The target is protoporphyrinogen IX dehydrogenase [quinone] from Enterococcaceae.

Target sequence: MIFLYYSTVDGQTKRIAEKIESVLKENGERVTIKEIEEKTVTDDYTFSGNDKVILLASIRYGFFPKKVYRFVEKARLANVSCESYFIGVNLIARNVEKQSVENNVYVRKFLEKITWQPTKVKIFAGALNYTKYNFFDKKMIQLIMKITNGPTDASVDTDFTDWASVKEFAESLIAE

Starting nanobody, numbered sequentially along the chain: EVQLVESGGGLVQAGGSLRLSCVASGIDDDLGNMAWYRQPPGNERDWVATILDGMTIYADSVKGRFTVSRDNAKNTLYLQMNSLEPEDTATYYCWDFENKIWGQGTLVTVSS

Predicted complex (target, then binder):
């Protein structure tokens, strides 16, 4: 059984999780997909050694939401007996060199704050969905893009996700 | 609970300098990504400067005159304001991106 858990800010991480689910199901895998909620105390997080657990999370303003940290603790990901994966989604990963843990400050800081050591870490670029942001977020994200040499035209959405790489990652979960 | 407290505001003559402080309490870690905003009397809150992952950027109106820095040991964000102009008169606020919280503000008045 493959368990996908995701936290999304503007929907792109959800789209990535759904693509991974689609690829896995098309290849005969049993997959569940669930969004992380602030209150998940009623959930039973039990995994067998043959399972795979994948946590996908995105950032806003340089940080993963606190519910992501609470999920890592609640699901006891540091103590699972199965393969576990962390997928970080952020806009600095639009630069390919930022797709490694060593070069992606946000993912590196996240892993330093937790005791969970994932079997593998993957980093994807997200999307810049200006047309879906509220006024405050739109202005702040324009500012961040200005300092990181990204798009600042708030009338244009940009999808930086390498969907071929997302598919390739999903296919890598299909063990022989 | 995270709280931000600004200080260092006051009355200063044009051409003068002030250093504002923003002390954060209730933080588990070092300071995260933060910004300074200001609200001139009768106007909307305007962006002044941001510190993001060790990089600093400034609004055009303050570039070259204002400097953002931080002291993680004291959980304090600073705004050094030099060559102050009457147009810099405002209540200055710090903003924490992670916790989505403002301080209470500190008033800066620049007289001509």
């Amino acid at each position: 059984m493959i368990f996908l858990y995701y936290s999304t800010v503007d929907g792109q991480t959800k789209r990535i999780a759904e693509k991974i689910e689609s690829v896995l199901k098309e290849n005969g895998e049993r997959v569940t997909i669930k969004e992380i909620e602030e209150k998940t105390v009623t959930d039973d997080y039990t995994f067998s050694g043959n399972d795979k657990v994948i946590l996908l999370a995105s950032i806003r303003y340089g940080f993963f939401p606190k519910k992501v940290y609470r999920f890592v603790e609640k699901a006891r990901l540091a103590n699972v007996s199965c393969e576990s994966y962390f997928i970080g989604v952020n806009l600095i990963a639009r630069n390919v060199e930022k797709q490694s843990v060593e070069n992606n400050v946000y993912v590196r800081k996240f892993l330093e704050k937790i005791t969970w050591q994932p079997t593998k870490v993957k980093i994807f670029a997200g999307a810049l969905n200006y047309t879906k942001y509220n006024f405050f977020d739109k202005k702040m994200i324009q500012l961040i893009m200005k300092i990181t040499n990204g798009p600042t035209d708030a009338s244009v959405d940009t999808d930086f996700t390498d969907w071929a790489s997302v598919k390739e990652f999903a296919e890598s979960l299909i063990a022989e | 609970e995270v709280q931000l407290v600004e200080s260092g505001g006051g009355l200063v003559q044009a051409g003068g300098s002030l250093r504002l402080s923003c002390v954060a309490s209730g933080i588990d870690d070092d300071l995260g990504n933060m910004a300074w905003y200001r609200q001139p009397p009768g106007n909307e809150r305007d962006w002044v400067a941001t510190i993001l992952d060790g990089m600093t950027i400034y609004a055009d109106s303050v570039k070259g005159r204002f400097t953002v820095s931080r002291d993680n040991a004291k959980n304090t964000l600073y705004l050094q304001m030099n060559s102050l102009e009457p147009e810099d008169t405002a209540t200055y606020y710090c903003w924490d991106f992670e916790n989505k919280i403002w301080g209470q503000g500190t008033l800066v008045t620049v007289s001509s």

Every structure and binding effect described here is a computed prediction, and none has been measured.

## Position 53, asparagine

After changing D to N at position 53, in the nanobody's CDR2, how does the variant compare with the parent sequence? It is predicted to bind worse.

The mutation removes a negative charge while keeping nearly the same shape. Neither version has a reliable modelled position on the target, so there are no contacts to explain the difference. The starting design remains the parent sequence.

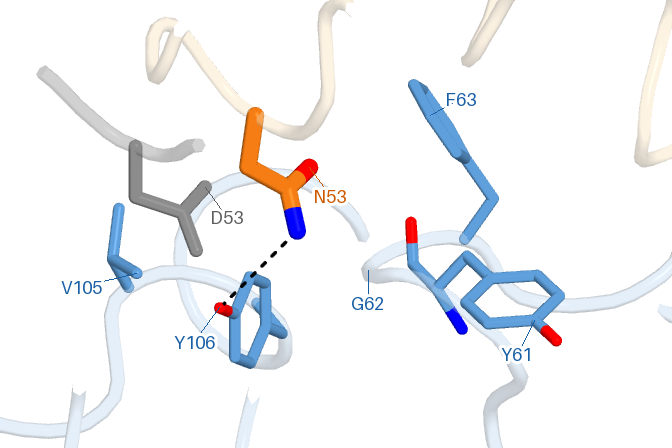
D to N at binder position 53 near target Y61, F63 and Y106, with the old side chain in gray, the new one in orange and target residues in blue. In every panel, a dashed line is a polar contact in that particular model; the text follows the consensus of the predictions, so the two can differ.

## Positions 33, 97 and 98

If we change N to A at position 33, F to H at position 97 and E to S at position 98, do we lose affinity? Yes, predicted affinity falls.

Together these mutations shorten side chains in CDR1 and CDR3 and make an aromatic ring in CDR3 more polar. The binding mode is uncertain before and after, and no single mutation can be blamed. All three are dropped.

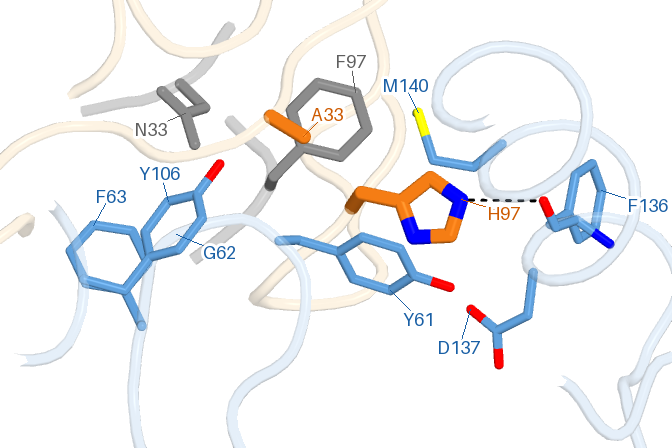
F to H at binder position 97 and N to A at position 33, with target residues including Y61, F63, F136 and M140.

## Position 52, lysine

Gain, loss or no change from L to K at position 52? A predicted loss.

A hydrophobic CDR2 side chain gives way to a flexible, positively charged one. With the nanobody's placement still unresolved, we cannot tie the loss to any target residue. Leucine stays.

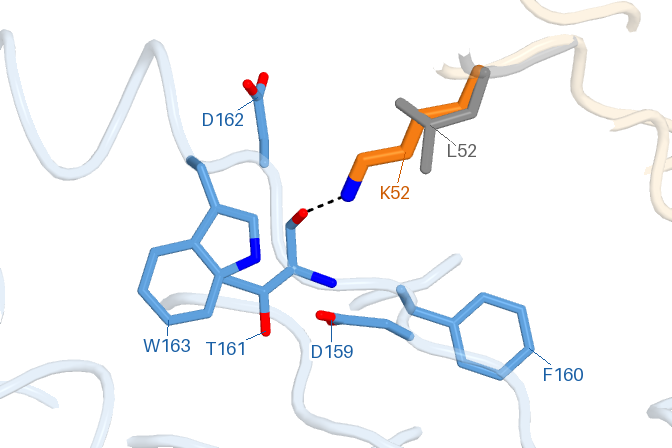
L to K at binder position 52 near target D159 to W163, with the old binder laid onto the new pose.

## Position 52, valine

Should we expect L to V at position 52 to keep, gain or lose binding? It is likely to lose binding.

Valine preserves the hydrophobic character but is shorter and branches closer to the backbone. Again there is no dependable model of the complex to show why that matters, and the parent sequence is unchanged.

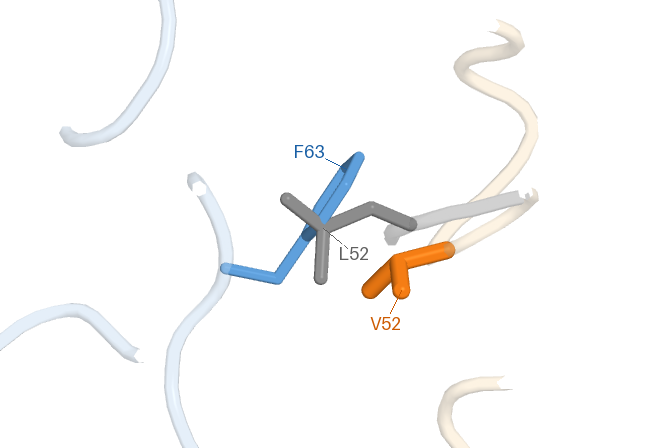
L to V at binder position 52 near target F63, with the old binder laid onto the new pose.

## Position 29

What does D to N at position 29 do for binding? It is predicted to improve it.

The nanobody now takes up a defined position on the target, yet its new N29 makes no consistent contact. The mutation removes a charge from a run of three aspartates in CDR1, so it may act indirectly through the loop's shape or net charge. This variant becomes the parent sequence.

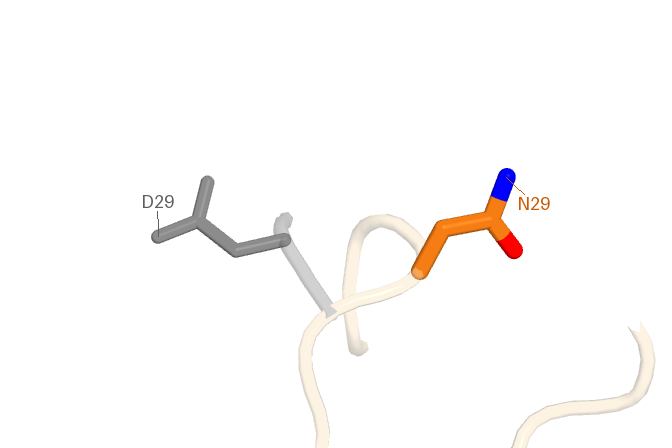
D to N at binder position 29, with the old binder laid onto the new pose and no target residue close enough to draw.

## Positions 32, 57 and 98

Is it harmful to combine G to D at position 32, I to M at position 57 and E to R at position 98? No, the combination is predicted to help.

In CDR2, I57 touched target I147, whereas the longer M57 reaches across L143, I144 and I147, a hydrophobic stretch of helix that suits a flexible, nonpolar side chain. In CDR1, G32 had no regular partner, and D32 grazes target K109. In CDR3, R98 rests against target F63 as the glutamate did, although it brings a positive charge close to target K113.

Elsewhere, binder F97 gains contact with target F63, and binder D53 loses a hydrogen bond to target Y106. The methionine's wider coverage is an appealing explanation, but the three effects cannot be separated. All three mutations are carried forward.

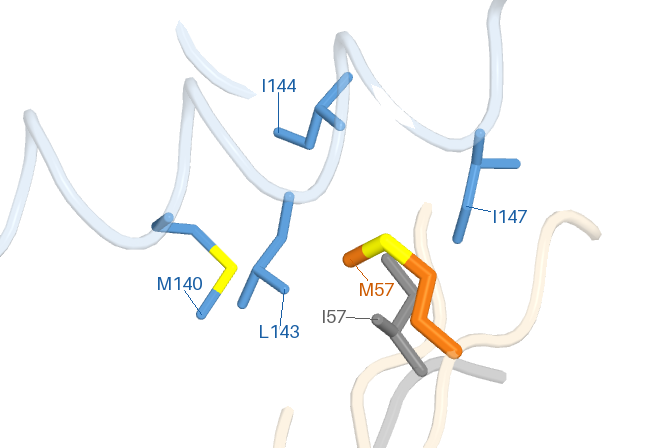
I to M at binder position 57, with target M140, L143, I144 and I147.

## Position 50

With T to P at position 50, how does binding compare with that of the parent sequence? It is predicted to be far worse.

Binder T50, at the start of CDR2, lies against target M140. With proline there, the complex no longer has a well-defined arrangement. Proline restricts the backbone and lacks an amide hydrogen, so it may distort the strand supporting the loop. Threonine is retained.

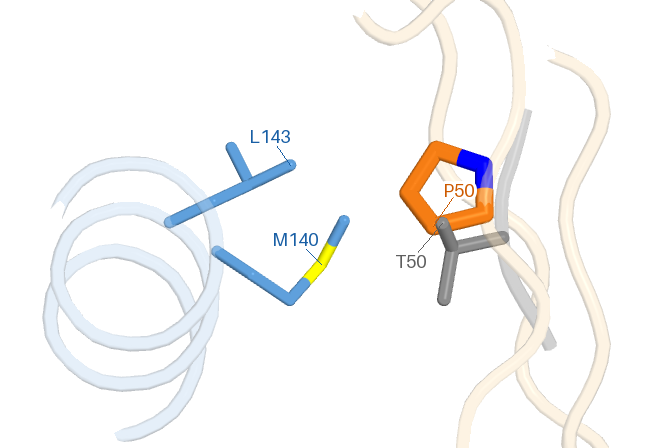
T to P at binder position 50, with target M140 and L143.

## Positions 29, 57 and 98

Do we give up affinity by changing N to D at position 29, M to I at position 57 and R to E at position 98? Yes, modelled affinity drops.

These restore three starting residues while leaving D32 in place. Binder position 29 loses a glancing contact with target K113, and position 57 lets go of target L143 and I144, keeping only I147. Binder E98 still meets target F63 and also touches K66.

Evidently D32 alone does not match the parent sequence. Reduced hydrophobic coverage at position 57 could contribute, though this variant does not isolate it. We keep N29, M57 and R98.

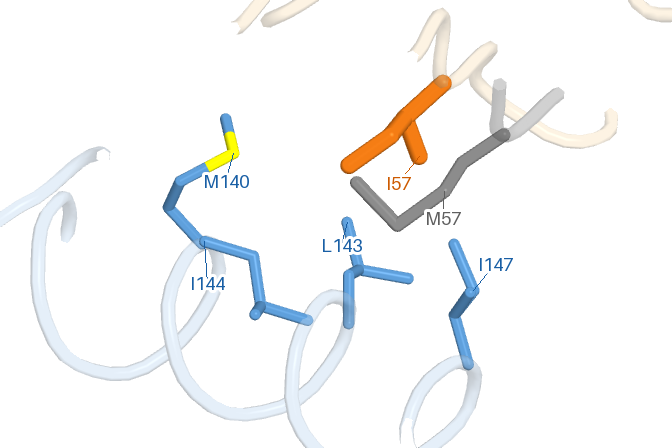
M to I at binder position 57, with target M140, L143, I144 and I147.

## Positions 52, 53 and 99

Is there a gain, a loss or no change from L to V at position 52, D to Y at position 53 and N to E at position 99? The prediction is a loss.

Binder L52 spans target Y61 and I144, but valine reaches only I144. Binder D53 touched target Y106 and formed a salt bridge with K109, while the bulky tyrosine contacts Y61 and I144 instead. In CDR3, position 99 loses its faint contact with target K66.

The whole nanobody also shifts. Its A35 and Y37 meet target M140, and its W47 moves from target M140 to K139. Binder N33 leaves target F63, and binder M57 leaves target I144. With so much rearranged, the cause cannot be pinned on one mutation, and none is kept.

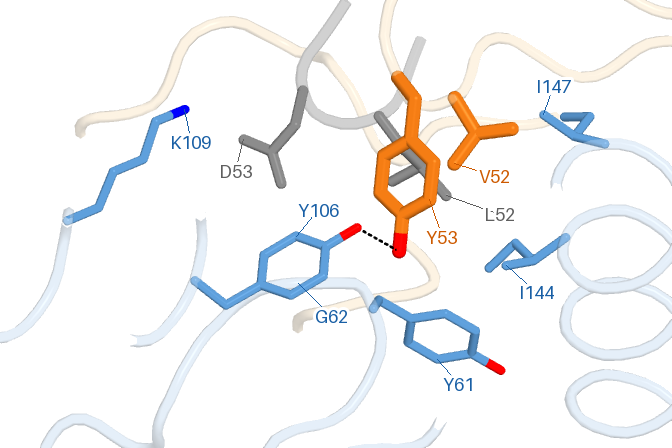
D to Y at binder position 53 and L to V at position 52, with target residues including Y61, Y106, K109 and I144.

## Position 30

Is D to T at position 30 expected to keep, gain or lose binding? It is likely to keep it at about the same level.

Neither side chain engages the target consistently from this CDR1 position, which fits the neutral result. The parent sequence keeps its aspartate.

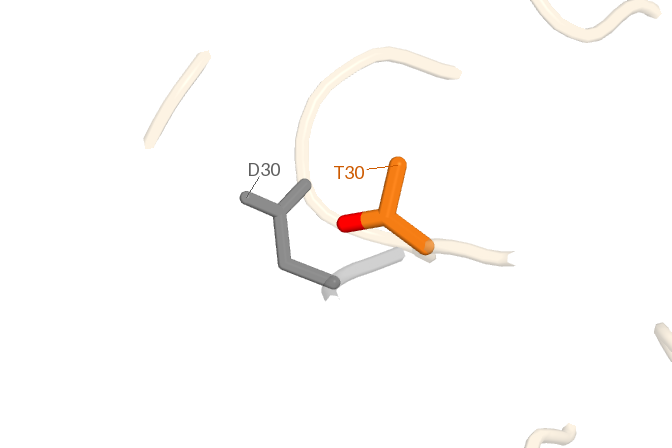
D to T at binder position 30, with the old binder laid onto the new pose and no target residue close enough to draw.

## Position 98

How does R to S at position 98 affect binding? It is predicted to impair it severely.

Binder R98 leans on target F63 while sitting near the like-charged K113. Serine removes that potential repulsion, but the nanobody's placement becomes uncertain. Both arginine and glutamate have reached F63 in earlier variants, which suggests that a long side chain matters here and serine is too short. Arginine stays.

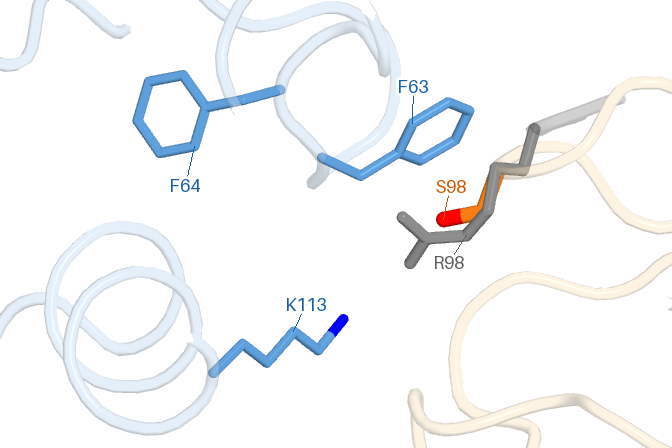
R to S at binder position 98, with target F63, F64 and K113.

## Position 97

Is F to I at position 97 deleterious? Yes, predicted binding is much weaker.

The ring of binder F97 nestles against target Y61, F63 and M140, linking a loop and a helix. With isoleucine, no clear binding mode survives. Being hydrophobic appears insufficient: this aromatic and sulfur-containing patch probably favors a broad, flat, nonpolar ring. The mutation is discarded.

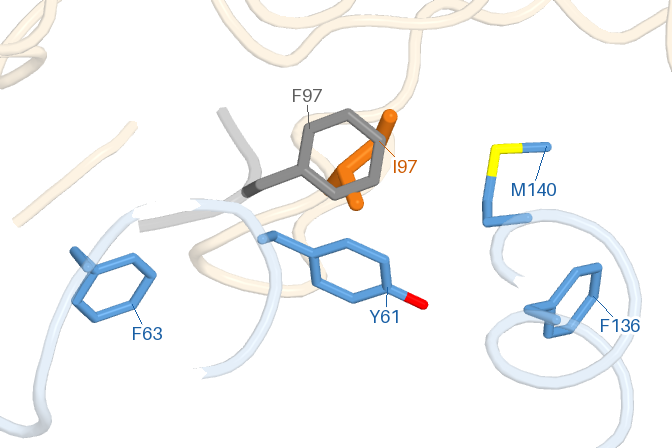
F to I at binder position 97, with target Y61, F63, F136 and M140.

## Position 52, isoleucine

Following L to I at position 52, does the variant bind better or worse than the parent sequence? Far worse, according to the prediction.

Leucine contacts target Y61 and I144, whereas its isomer leaves the complex without a settled geometry. Isoleucine, like valine, branches right beside the backbone. Together with the earlier lysine and valine variants, this suggests that the site depends on leucine's particular shape as well as its hydrophobicity. L52 remains.

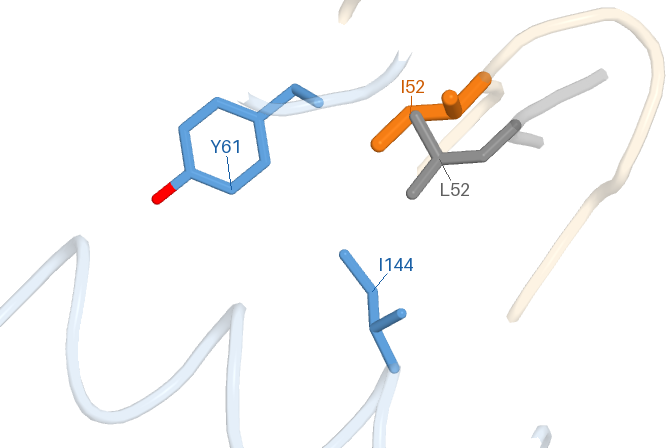
L to I at binder position 52, with target Y61 and I144.

## Position 53, valine

If we change D to V at position 53, does affinity suffer? No, we are predicted to gain affinity.

The binder gives up this position's salt bridge with target K109, but valine keeps the contact with Y106 and adds V105. A compact hydrophobic group seems to suit this helical surface better than a charge does. That reading fits the earlier variants, since asparagine is still polar and tyrosine, tested with other mutations, is much larger. V53 joins the parent sequence.

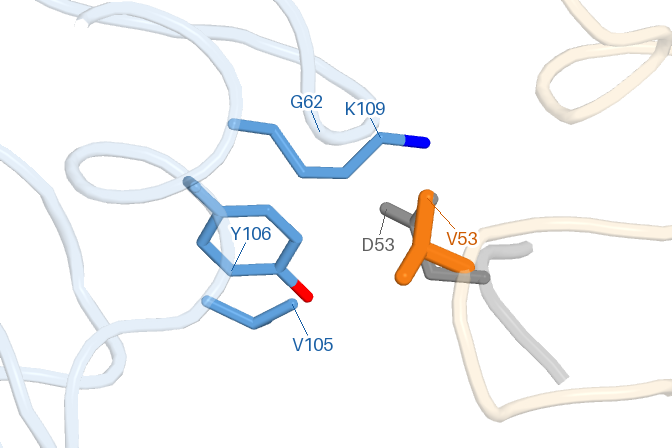
D to V at binder position 53, with target G62, V105, Y106 and K109.

## Position 32

Gain, loss or no change when D goes to I at position 32? A computed loss.

In the current parent sequence, binder D32 forms a salt bridge with target K109. Isoleucine cannot pair with the lysine's charge and finds no lasting contact in exchange, which probably accounts for the decline. We keep the aspartate.

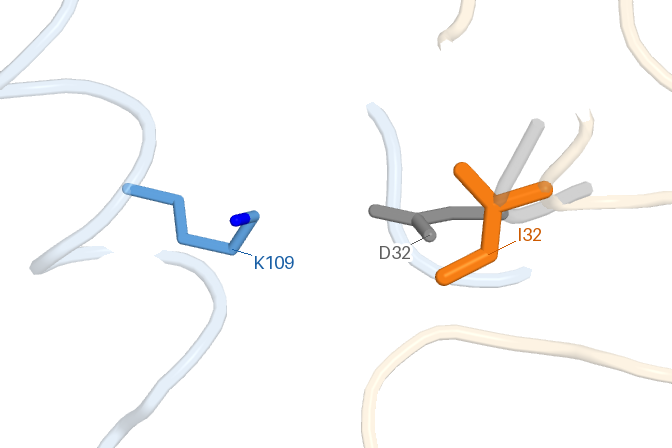
D to I at binder position 32, with target K109.

## Position 54

Would G to E at position 54 be expected to keep, gain or lose binding? It is likely to gain binding.

Glycine made no stable contact from this part of CDR2. Glutamate lays its side chain against target V105 and forms a salt bridge with R108, plausibly satisfying both a nonpolar surface and a positive charge.

Farther away, binder D28 gains a salt bridge with target K66, and binder R98 gains a hydrogen bond to the backbone of target F64. Binder T50 loses its contact with target M140. This variant becomes the parent sequence.

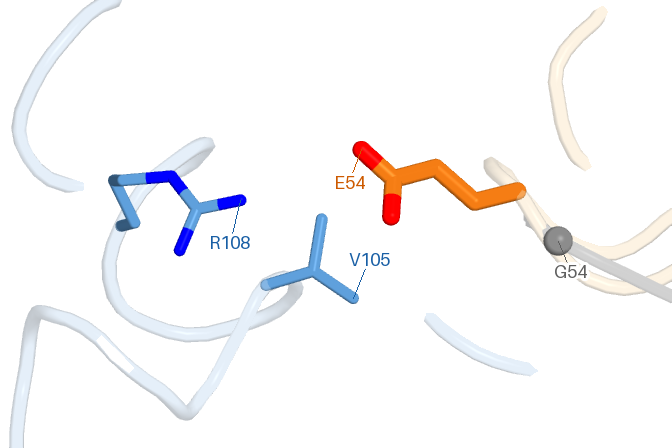
G to E at binder position 54, with target V105 and R108.

## Position 56

And what does T to I at position 56 do to binding? It has little predicted effect.

Neither side chain holds a contact with the target from this CDR2 position. In CDR3, binder R98 loses its hydrogen bond to the backbone of target F64 and its contact with K66, and binder N99 loses its hydrogen bond to K66. Those losses are not reflected in the overall outcome. Threonine stays.

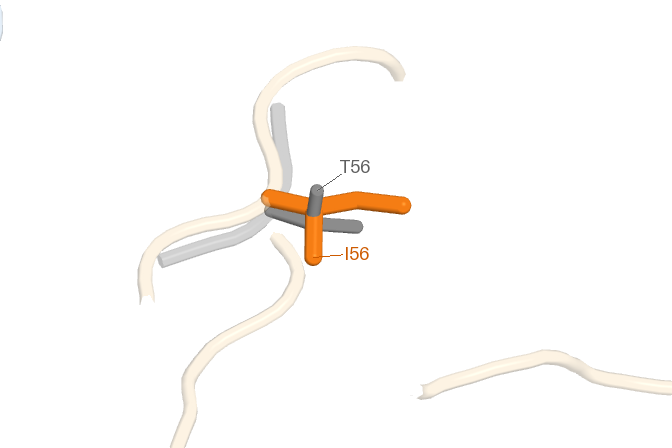
T to I at binder position 56, with no target residue close enough to draw.

## What the target wants

The best design overall carries D to N at position 29, G to D at 32, D to V at 53, G to E at 54, I to M at 57 and E to R at 98. It is predicted to bind far better than the starting nanobody, with a confidently modelled interface.

Final sequence: EVQLVESGGGLVQAGGSLRLSCVASGIDNDLDNMAWYRQPPGNERDWVATILVEMTMYADSVKGRFTVSRDNAKNTLYLQMNSLEPEDTATYYCWDFRNKIWGQGTLVTVSS

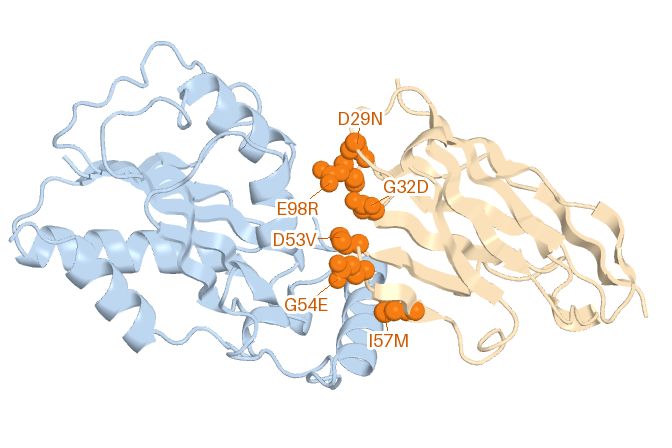
The whole final complex, with the target in pale blue, the binder in pale orange and side chains that differ from the start as orange spheres.

The predictions favor a hydrophobic center covering the target's Y61 to F64 loop and its helical face from F136 to I147. On the binder, that means an aromatic ring at 97 against target Y61, F136 and M140, and leucine at 52 against Y61 and I144. Methionine at 57 covers target L143, I144 and I147, though it was only tested alongside other mutations. Binder Y37, W47, M55 and W95 complete this surface in the model, but were never varied.

Along the target loop, the predictions favor a long side chain at binder position 98, where arginine lies against target F63 and K66 and hydrogen-bonds to the backbone of F64. Binder N33 hydrogen-bonds to the backbone of target Y61, and binder N99 to target K66.

Beside the center, a compact hydrophobic residue at binder position 53 suits target V105 and Y106. The positively charged rim favors well-placed acids, with binder D32 facing target K109 and binder E54 facing R108. Binder D28 and D30 also pair with target K66 and K113 in the final model, although position 30 tolerated threonine earlier. More acid is not always better, since neutral residues are preferred at 29 and 53.

The changes to avoid, on these predictions, are proline at 50, lysine, valine or isoleucine at 52, isoleucine at 32 or 97, and serine at 98.